Target, a bacterial MaoC-like domain-containing protein: MKKRVSELKPGDEFPALKKEPVTRVQIARYAGASGDFNPLHLDDAAGIALGTGGVIAHGMLIMGFAGQAVTSWIPKKALKKFGVRFVGMTRPGESITVEGKITEVKVQGEEYSITAKITAKGQNQNLKIKGSFAALLPPDYELILKD

Starting minibinder, 73 residues: DPPDIEFDASDLGFEVTFEFPDDDSGDAHLYVRRENPDTGNTRDLRITIPNFDPDDDLFFLFARVHADILRRF

Folding the sequences together gives this model.
Amino acid sequence: MKKRVSELKPGDEFPALKKEPVTRVQIARYAGASGDFNPLHLDDAAGIALGTGGVIAHGMLIMGFAGQAVTSWIPKKALKKFGVRFVGMTRPGESITVEGKITEVKVQGEEYSITAKITAKGQNQNLKIKGSFAALLPPDYELILKD
Amino acid sequence: DPPDIEFDASDLGFEVTFEFPDDDSGDAHLYVRRENPDTGNTRDLRITIPNFDPDDDLFFLFARVHADILRRF
């Protein structure tokens, strides 16, 4: 459903981003990209020793999924603030869904300031990330929202 | 022997916030709050990303920032 930015209201939802199950290869690639080679992300025995039951993904890999969702909803240049808190662990095989809901819309000069909350959840609805973003957009810019 | 500000590798309770500049030539700011779940001790970082390019891929930005956070903690 297309809406102009001037027509947005609190409670409007963006289309969900549904990811394929997280793989050990994805986690290993992210370890390489970030330089975070903590054995907890690579070795099931390290995870078992620490009580996680095995390998877990980096929280910031899951933050990457949230970032992908946000830039699919709004242009990157419009993004003014993006923040997350990590509240759950992600294991290989989990399918993450990222959702966004507008919480505030304000006029700011000749533009609109939009604030939205973000969640990333596993297939069992267990929360991985609580977050938010803020964007500044012209009133006649069109966004695609959830039907 | 537990350290005074050791952070859980699981990243639980870790908070990351980006503030992006209004123009192409401004700085971005990163705010990181980490909490040691065993002691309740916290550490806050503010990292300036000078001359932020708004066309940067967020995935690569996040990975680069992750490396910088590791060097500082």

The binder's first strand pairs with the target strand running from K80 to F86. Beside it, the binder's helix lies against target Y30, A33, M60 and M63, with binder H66 hydrogen bonding to target Y30 and D36. All structures and effects described here come from a computational model and, though likely, have not been verified by experiment.

Edited residues always belong to the binder, and the partners they touch belong to the target. Each variant is built on and compared with the baseline, the best design so far.

## Variant 1

The edits are F20Y, L58V and A63M. F20 rests on target L79, K80 and K81, L58 on G67 and T71, and A63 on A33.

The variant is predicted to bind more weakly. Y20 loses K81, M63 shifts to Y30, and V58 has no steady partner. Valine may be too short to reach the target here.

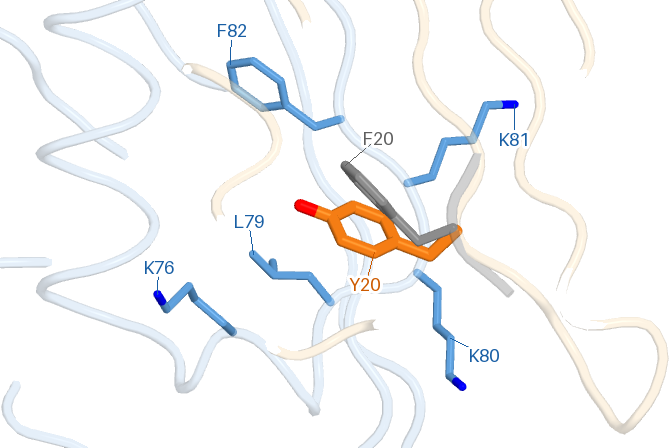
F20Y beside target L79, K80 and K81, with the old side chain gray, the new one orange and the target blue. Only one of the repeated predictions is pictured each time, with dashes for its possible hydrogen bonds; only those that persist from model to model count as bonds in the text.

## Variant 2

F18Y and F20V alter the end of the strand, where F18 packs against target M63 and F20 covers L79 to K81.

The pair is predicted to weaken binding greatly. Backbone hydrogen bonds survive, but Y18 trades M63 for L79 and F82, and V20 loses its packing. Disturbing both neighbors at once may loosen a shared nonpolar patch.

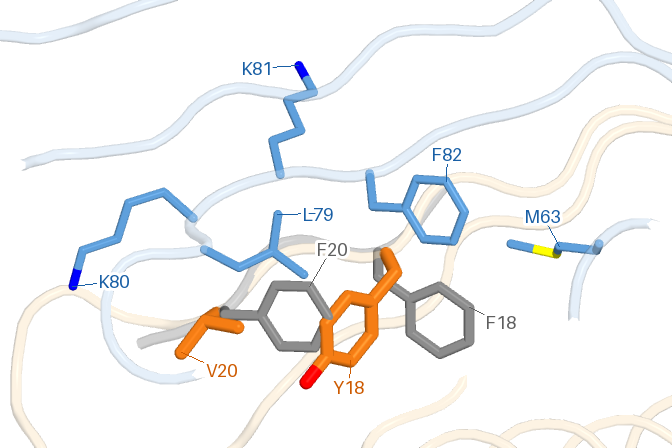
F18Y and F20V near target M63 and L79 to F82.

## Variant 3

This variant combines D11G, E15S and V16I. D11 touches target G59 and F86, E15 forms a salt bridge with R85, and V16 contacts M63.

The set is predicted to be neutral. The G59 contact and the R85 bridge disappear, while I16 adds M60 and F86, so losses and gains may cancel.

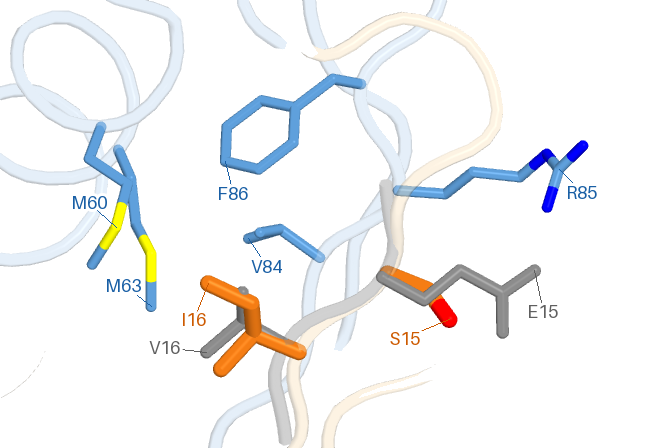
V16I and E15S with target M60, M63, R85 and F86.

## Variant 4

E6I changes a loop residue with no steady partner, and L58Q replaces the leucine on target G67 and T71.

These edits are predicted to destabilize the complex. I6 remains unengaged, and Q58 only grazes the surface. As with valine, lost leucine packing is a plausible cause.

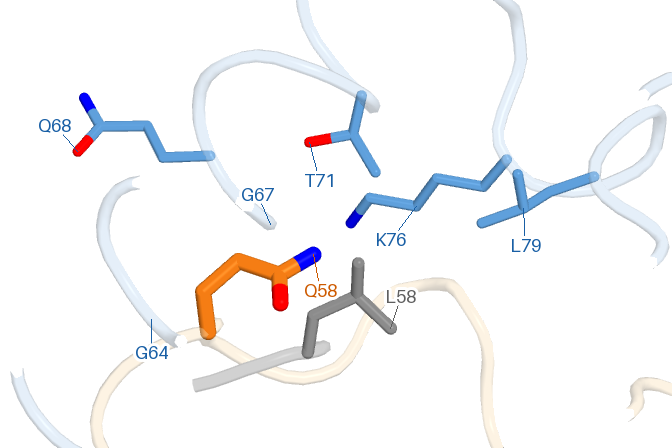
L58Q near target G67, Q68 and T71.

## Variant 5

Next come A9F, F14R and E35D. A9 brushes target N38, L40 and H41, F14 lies on F86, and E35 skims R85.

Binding is predicted to weaken. R14 keeps its contacts, D35 has none, and F9 scarcely reaches D36. Binder S10 loses M89 and D11 its bond to G59, suggesting that the bulky ring unsettles the loop.

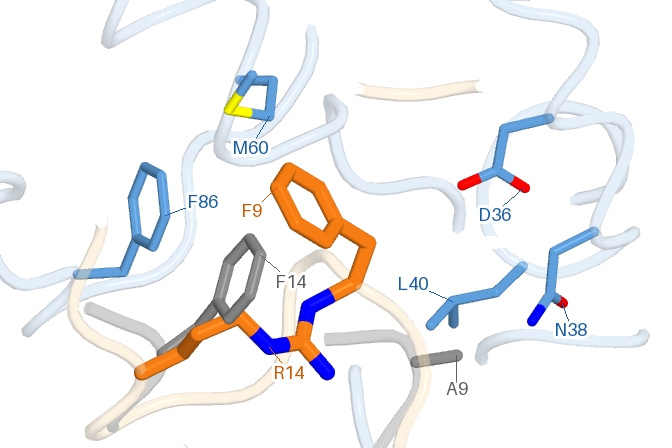
F14R and A9F with target D36, L40 and F86.

## Variant 6

V16I returns with P54Y and V65L. V16 contacts target M63, P54 rests on K77, and V65 grazes M60.

This design is predicted to bind more tightly and becomes the baseline, carrying all three edits forward. I16 spans M60, M63 and F86, while Y54 packs against K76 and K77 and hydrogen bonds to K76 through its backbone. L65 has no steady partner. The added packing probably helps, though no edit is isolated.

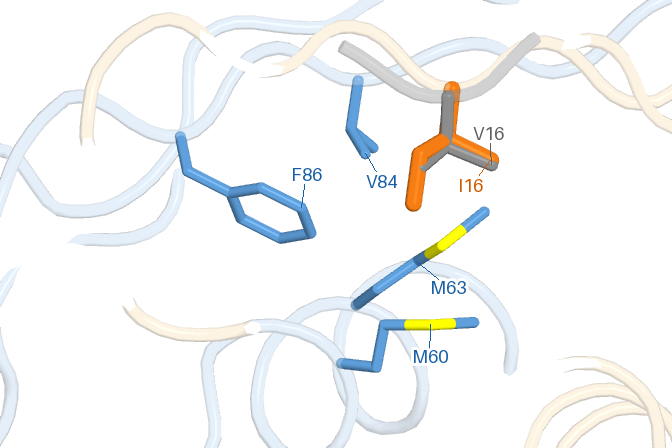
V16I among target M60, M63, V84 and F86.

## Variant 7

Here the edits are F18L, F20Y and Y54D. F18 pairs with the backbone of target F82, F20 covers L79 to K81, and Y54 lies along K76 and K77.

The combination is predicted to be deleterious. Backbone bonds persist, but Y20 loses K81 and D54 stops packing on the lysines. A negative charge may be a poor substitute for a ring against their long side chains.

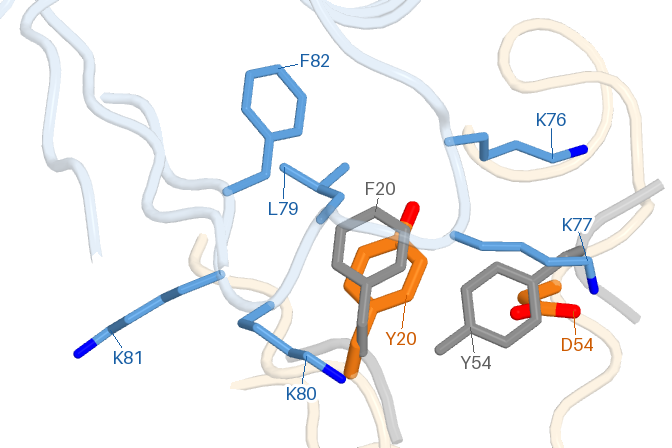
F20Y and Y54D beside target K76, K77 and L79 to K81.

## Variant 8

F18L now accompanies D8E and R72N. F18 bonds to target F82, D8 skims N38, L40 and H41, and R72 has no steady partner.

Predicted binding is essentially unchanged. L18 keeps the backbone bond, and E8 and N72 make no lasting contact. This points away from F18L as the cause of the previous decline.

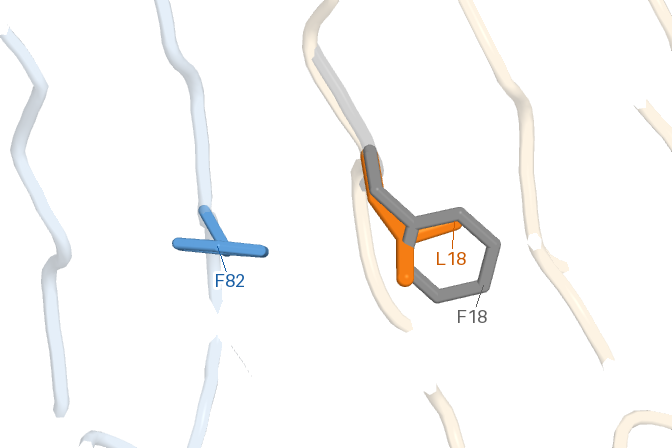
F18L next to target F82.

## Variant 9

F14H replaces the ring on target F86, and D56K reverses the charge of a residue bonded to K76.

The pair is predicted to be neutral. Both keep their contacts, probably because their hydrogen bonds use the binder's backbone, and histidine can still pack on F86.

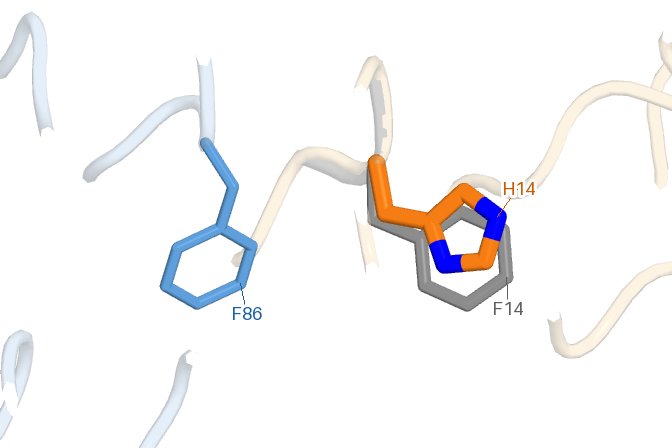
F14H next to target F86.

## Variant 10

I16F, Y54F and A63S come together. I16 touches target M60, M63 and F86, Y54 touches K76 and K77, and A63 touches Y30 and A33.

They are predicted to weaken binding. F16 keeps the same partners, S63 adds S34, and F54 leaves the lysines for T71 and L79. Binder D56 also loses its K76 bond, so a rearranged loop may contribute.

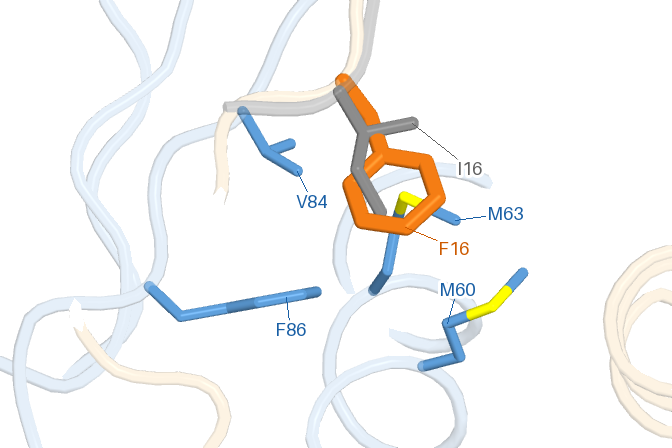
I16F among target M60, M63, V84 and F86.

## Variant 11

F62W enlarges the ring lying on target M63 and F82, while A63S adds a hydroxyl by Y30 and A33.

The complex is predicted to be destabilized. W62 gains M60, and S63 swaps Y30 for S34. The larger ring may crowd the interface, or serine may suit this snug spot poorly.

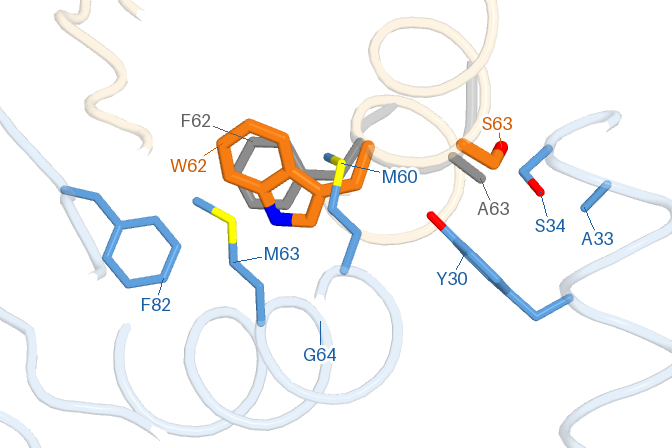
F62W and A63S with target Y30, A33, M63 and F82.

## Variant 12

The edits are D11Y, E15R and F62Y. D11 now only grazes target F86, E15 bridges to R85, and F62 contacts M63 and F82.

Together they are predicted to leave binding about the same. Y62 keeps its partners. Y11 hydrogen bonds to D36 and packs on H58 to M60 and F86, perhaps offsetting the repulsion between R15 and R85.

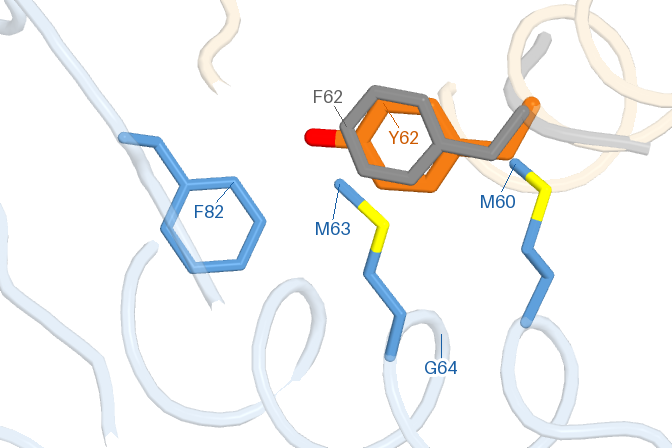
F62Y near target M60, M63 and F82.

## Variant 13

F62Y recurs with A9F and E19R. F62 sits on target M63 and F82, A9 here lies against H58 to M60, and E19 forms a salt bridge with K81.

This variant is predicted to bind more weakly. Y62 again holds its contacts, but F9 loses its own and R19 faces a like charge. Those two edits are the likelier causes.

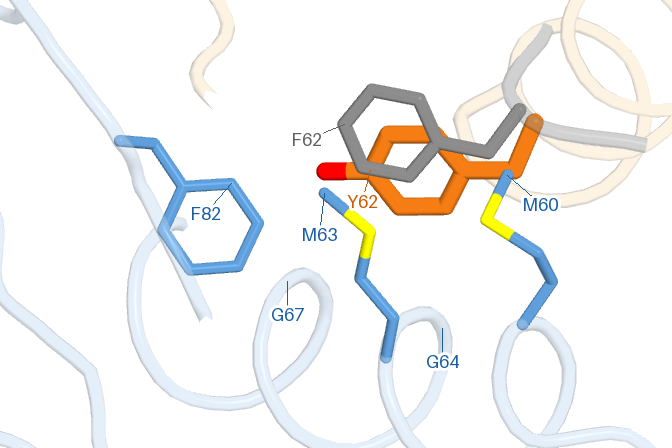
F62Y with target M63, G64 and F82.

## Variant 14

I16L reshapes the side chain on target M60, M63 and F86. F59Y adds a hydroxyl to a ring touching Y30, L61 and G64.

The predicted effect is neutral. L16 adds V84 and Y59 loses G64, so both conservative swaps appear to preserve most of the packing.

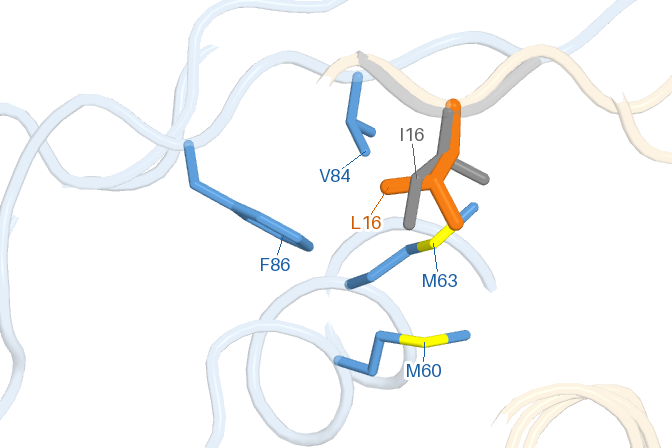
I16L among target M60, M63, V84 and F86.

## Variant 15

F7I, S10N and F20L alter loop residues. F7 touches target M60, S10 touches I56, and F20 covers L79 to K81.

The set is predicted to be deleterious. I7 loses M60, N10 moves to M89, and L20 loses K81. Reduced packing in the loops may be responsible.

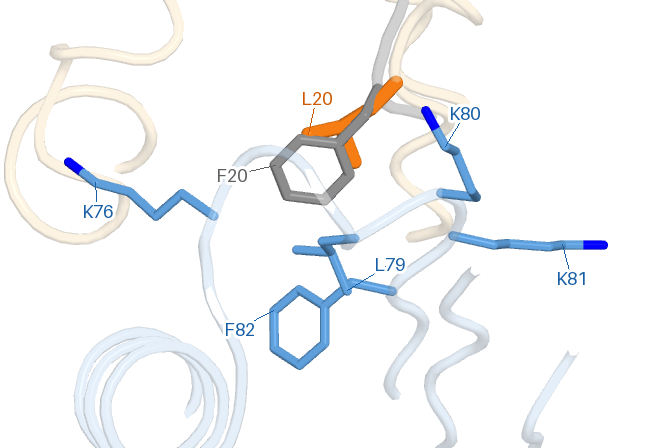
F20L beside target L79, K80 and K81.

## Variant 16

D57Y is joined by F59L and F62M. D57 skims target K76, F59 contacts Y30, L61 and G64, and F62 contacts M63 and F82.

The variant is predicted to bind far more weakly. Although Y57 reaches G67, T71 and L79, L59 retains only Y30 and M62 trades F82 for M60. The helix's two rings probably fill space that these replacements cannot.

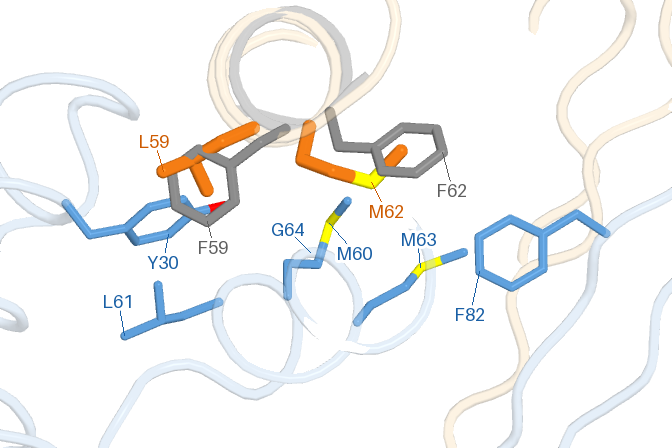
F62M and F59L with target Y30, L61, M63 and F82.

## Variant 17

F14T, E15S and F20P replace residues on target F86, R85 and L79 to K81, respectively.

They are predicted to be neutral overall. T14 still contacts F86, S15 loses the salt bridge, and P20 gives up K81 and its backbone bond to K80. These losses cannot be decisive on their own, and new contacts from binder D11, L12 and F18 may compensate.

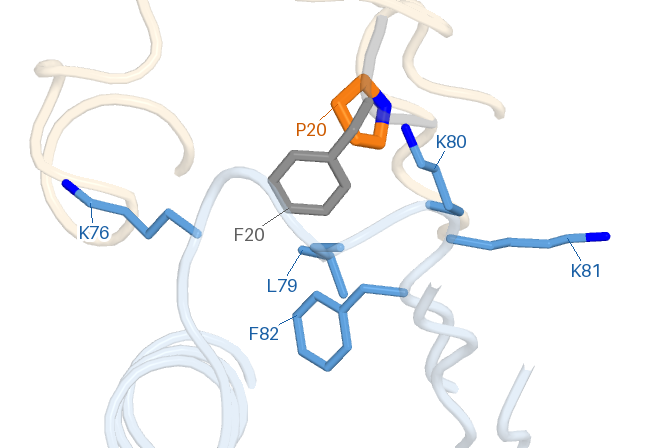
F20P beside target L79, K80 and K81.

## Variant 18

E6I and D11G remove two acidic side chains. E6 has no steady partner, and D11 only brushes target F86.

The pair is predicted to strengthen binding, and both edits enter the baseline. Neither residue gains a contact, but binder A9 settles on N38 and L40, and L12 on M89. Glycine may let the loop fit better. Both edits appeared earlier in variants that brought no gain, so context seems to matter.

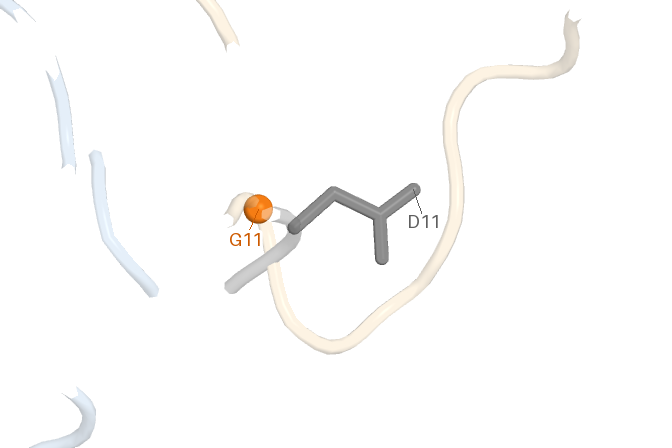
D11G, with no target residue close enough to be drawn.

## Variant 19

D56T changes a residue whose backbone bonds to target K76, and L70F enlarges one resting on D36.

These edits are predicted to destabilize the complex. T56 keeps its bond, whereas F70 leaves D36 and only grazes M60, suggesting that the ring fits poorly.

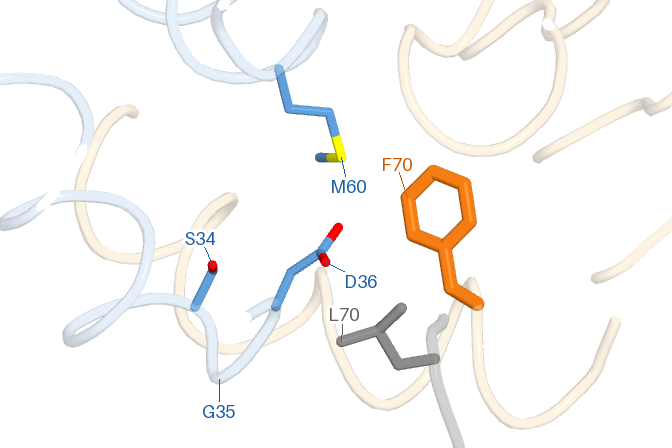
L70F near target D36 and M60.

## What the predictions favor

Variant 18 is the best design, predicted to bind more tightly than the start through a confidently modelled interface. It carries E6I, D11G, V16I, P54Y and V65L.

Final sequence: DPPDIIFDASGLGFEITFEFPDDDSGDAHLYVRRENPDTGNTRDLRITIPNFDYDDDLFFLFARLHADILRRF

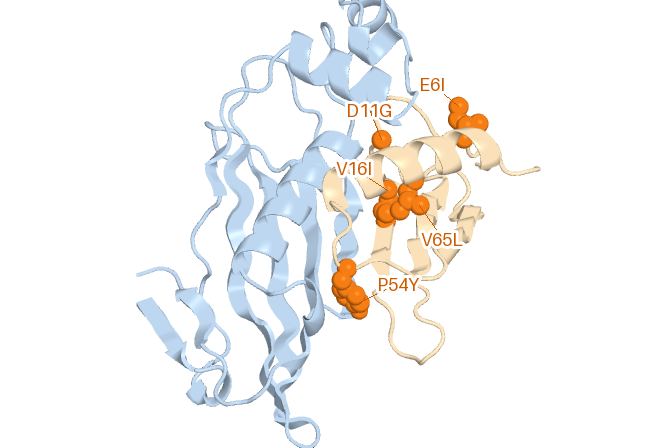
The final complex, with the target pale blue, the binder pale orange and the changed side chains as orange spheres.

The predictions favor a binder strand that pairs with the backbone of target K80 to F86, with isoleucine or leucine at binder position 16 against target M60, M63 and F86. On the binder's helix, they favor phenylalanine or tyrosine at 59 and 62, alanine at 63, and leucine at 58 and 70. Binder H66, never edited, retains its hydrogen bonds to target Y30 and D36. In the binder's loops, tyrosine at 54 suits target K76 and K77, small residues suit 9 and 11, and phenylalanine is the safest choice at 20.

Binder positions 14 and 15 appear more forgiving. Although the edits were always tested in groups, the predictions argue against a bulky ring at 9 or 70, a positive charge facing target K81, the pairing of F18Y with F20V, and removing both helix rings at 59 and 62.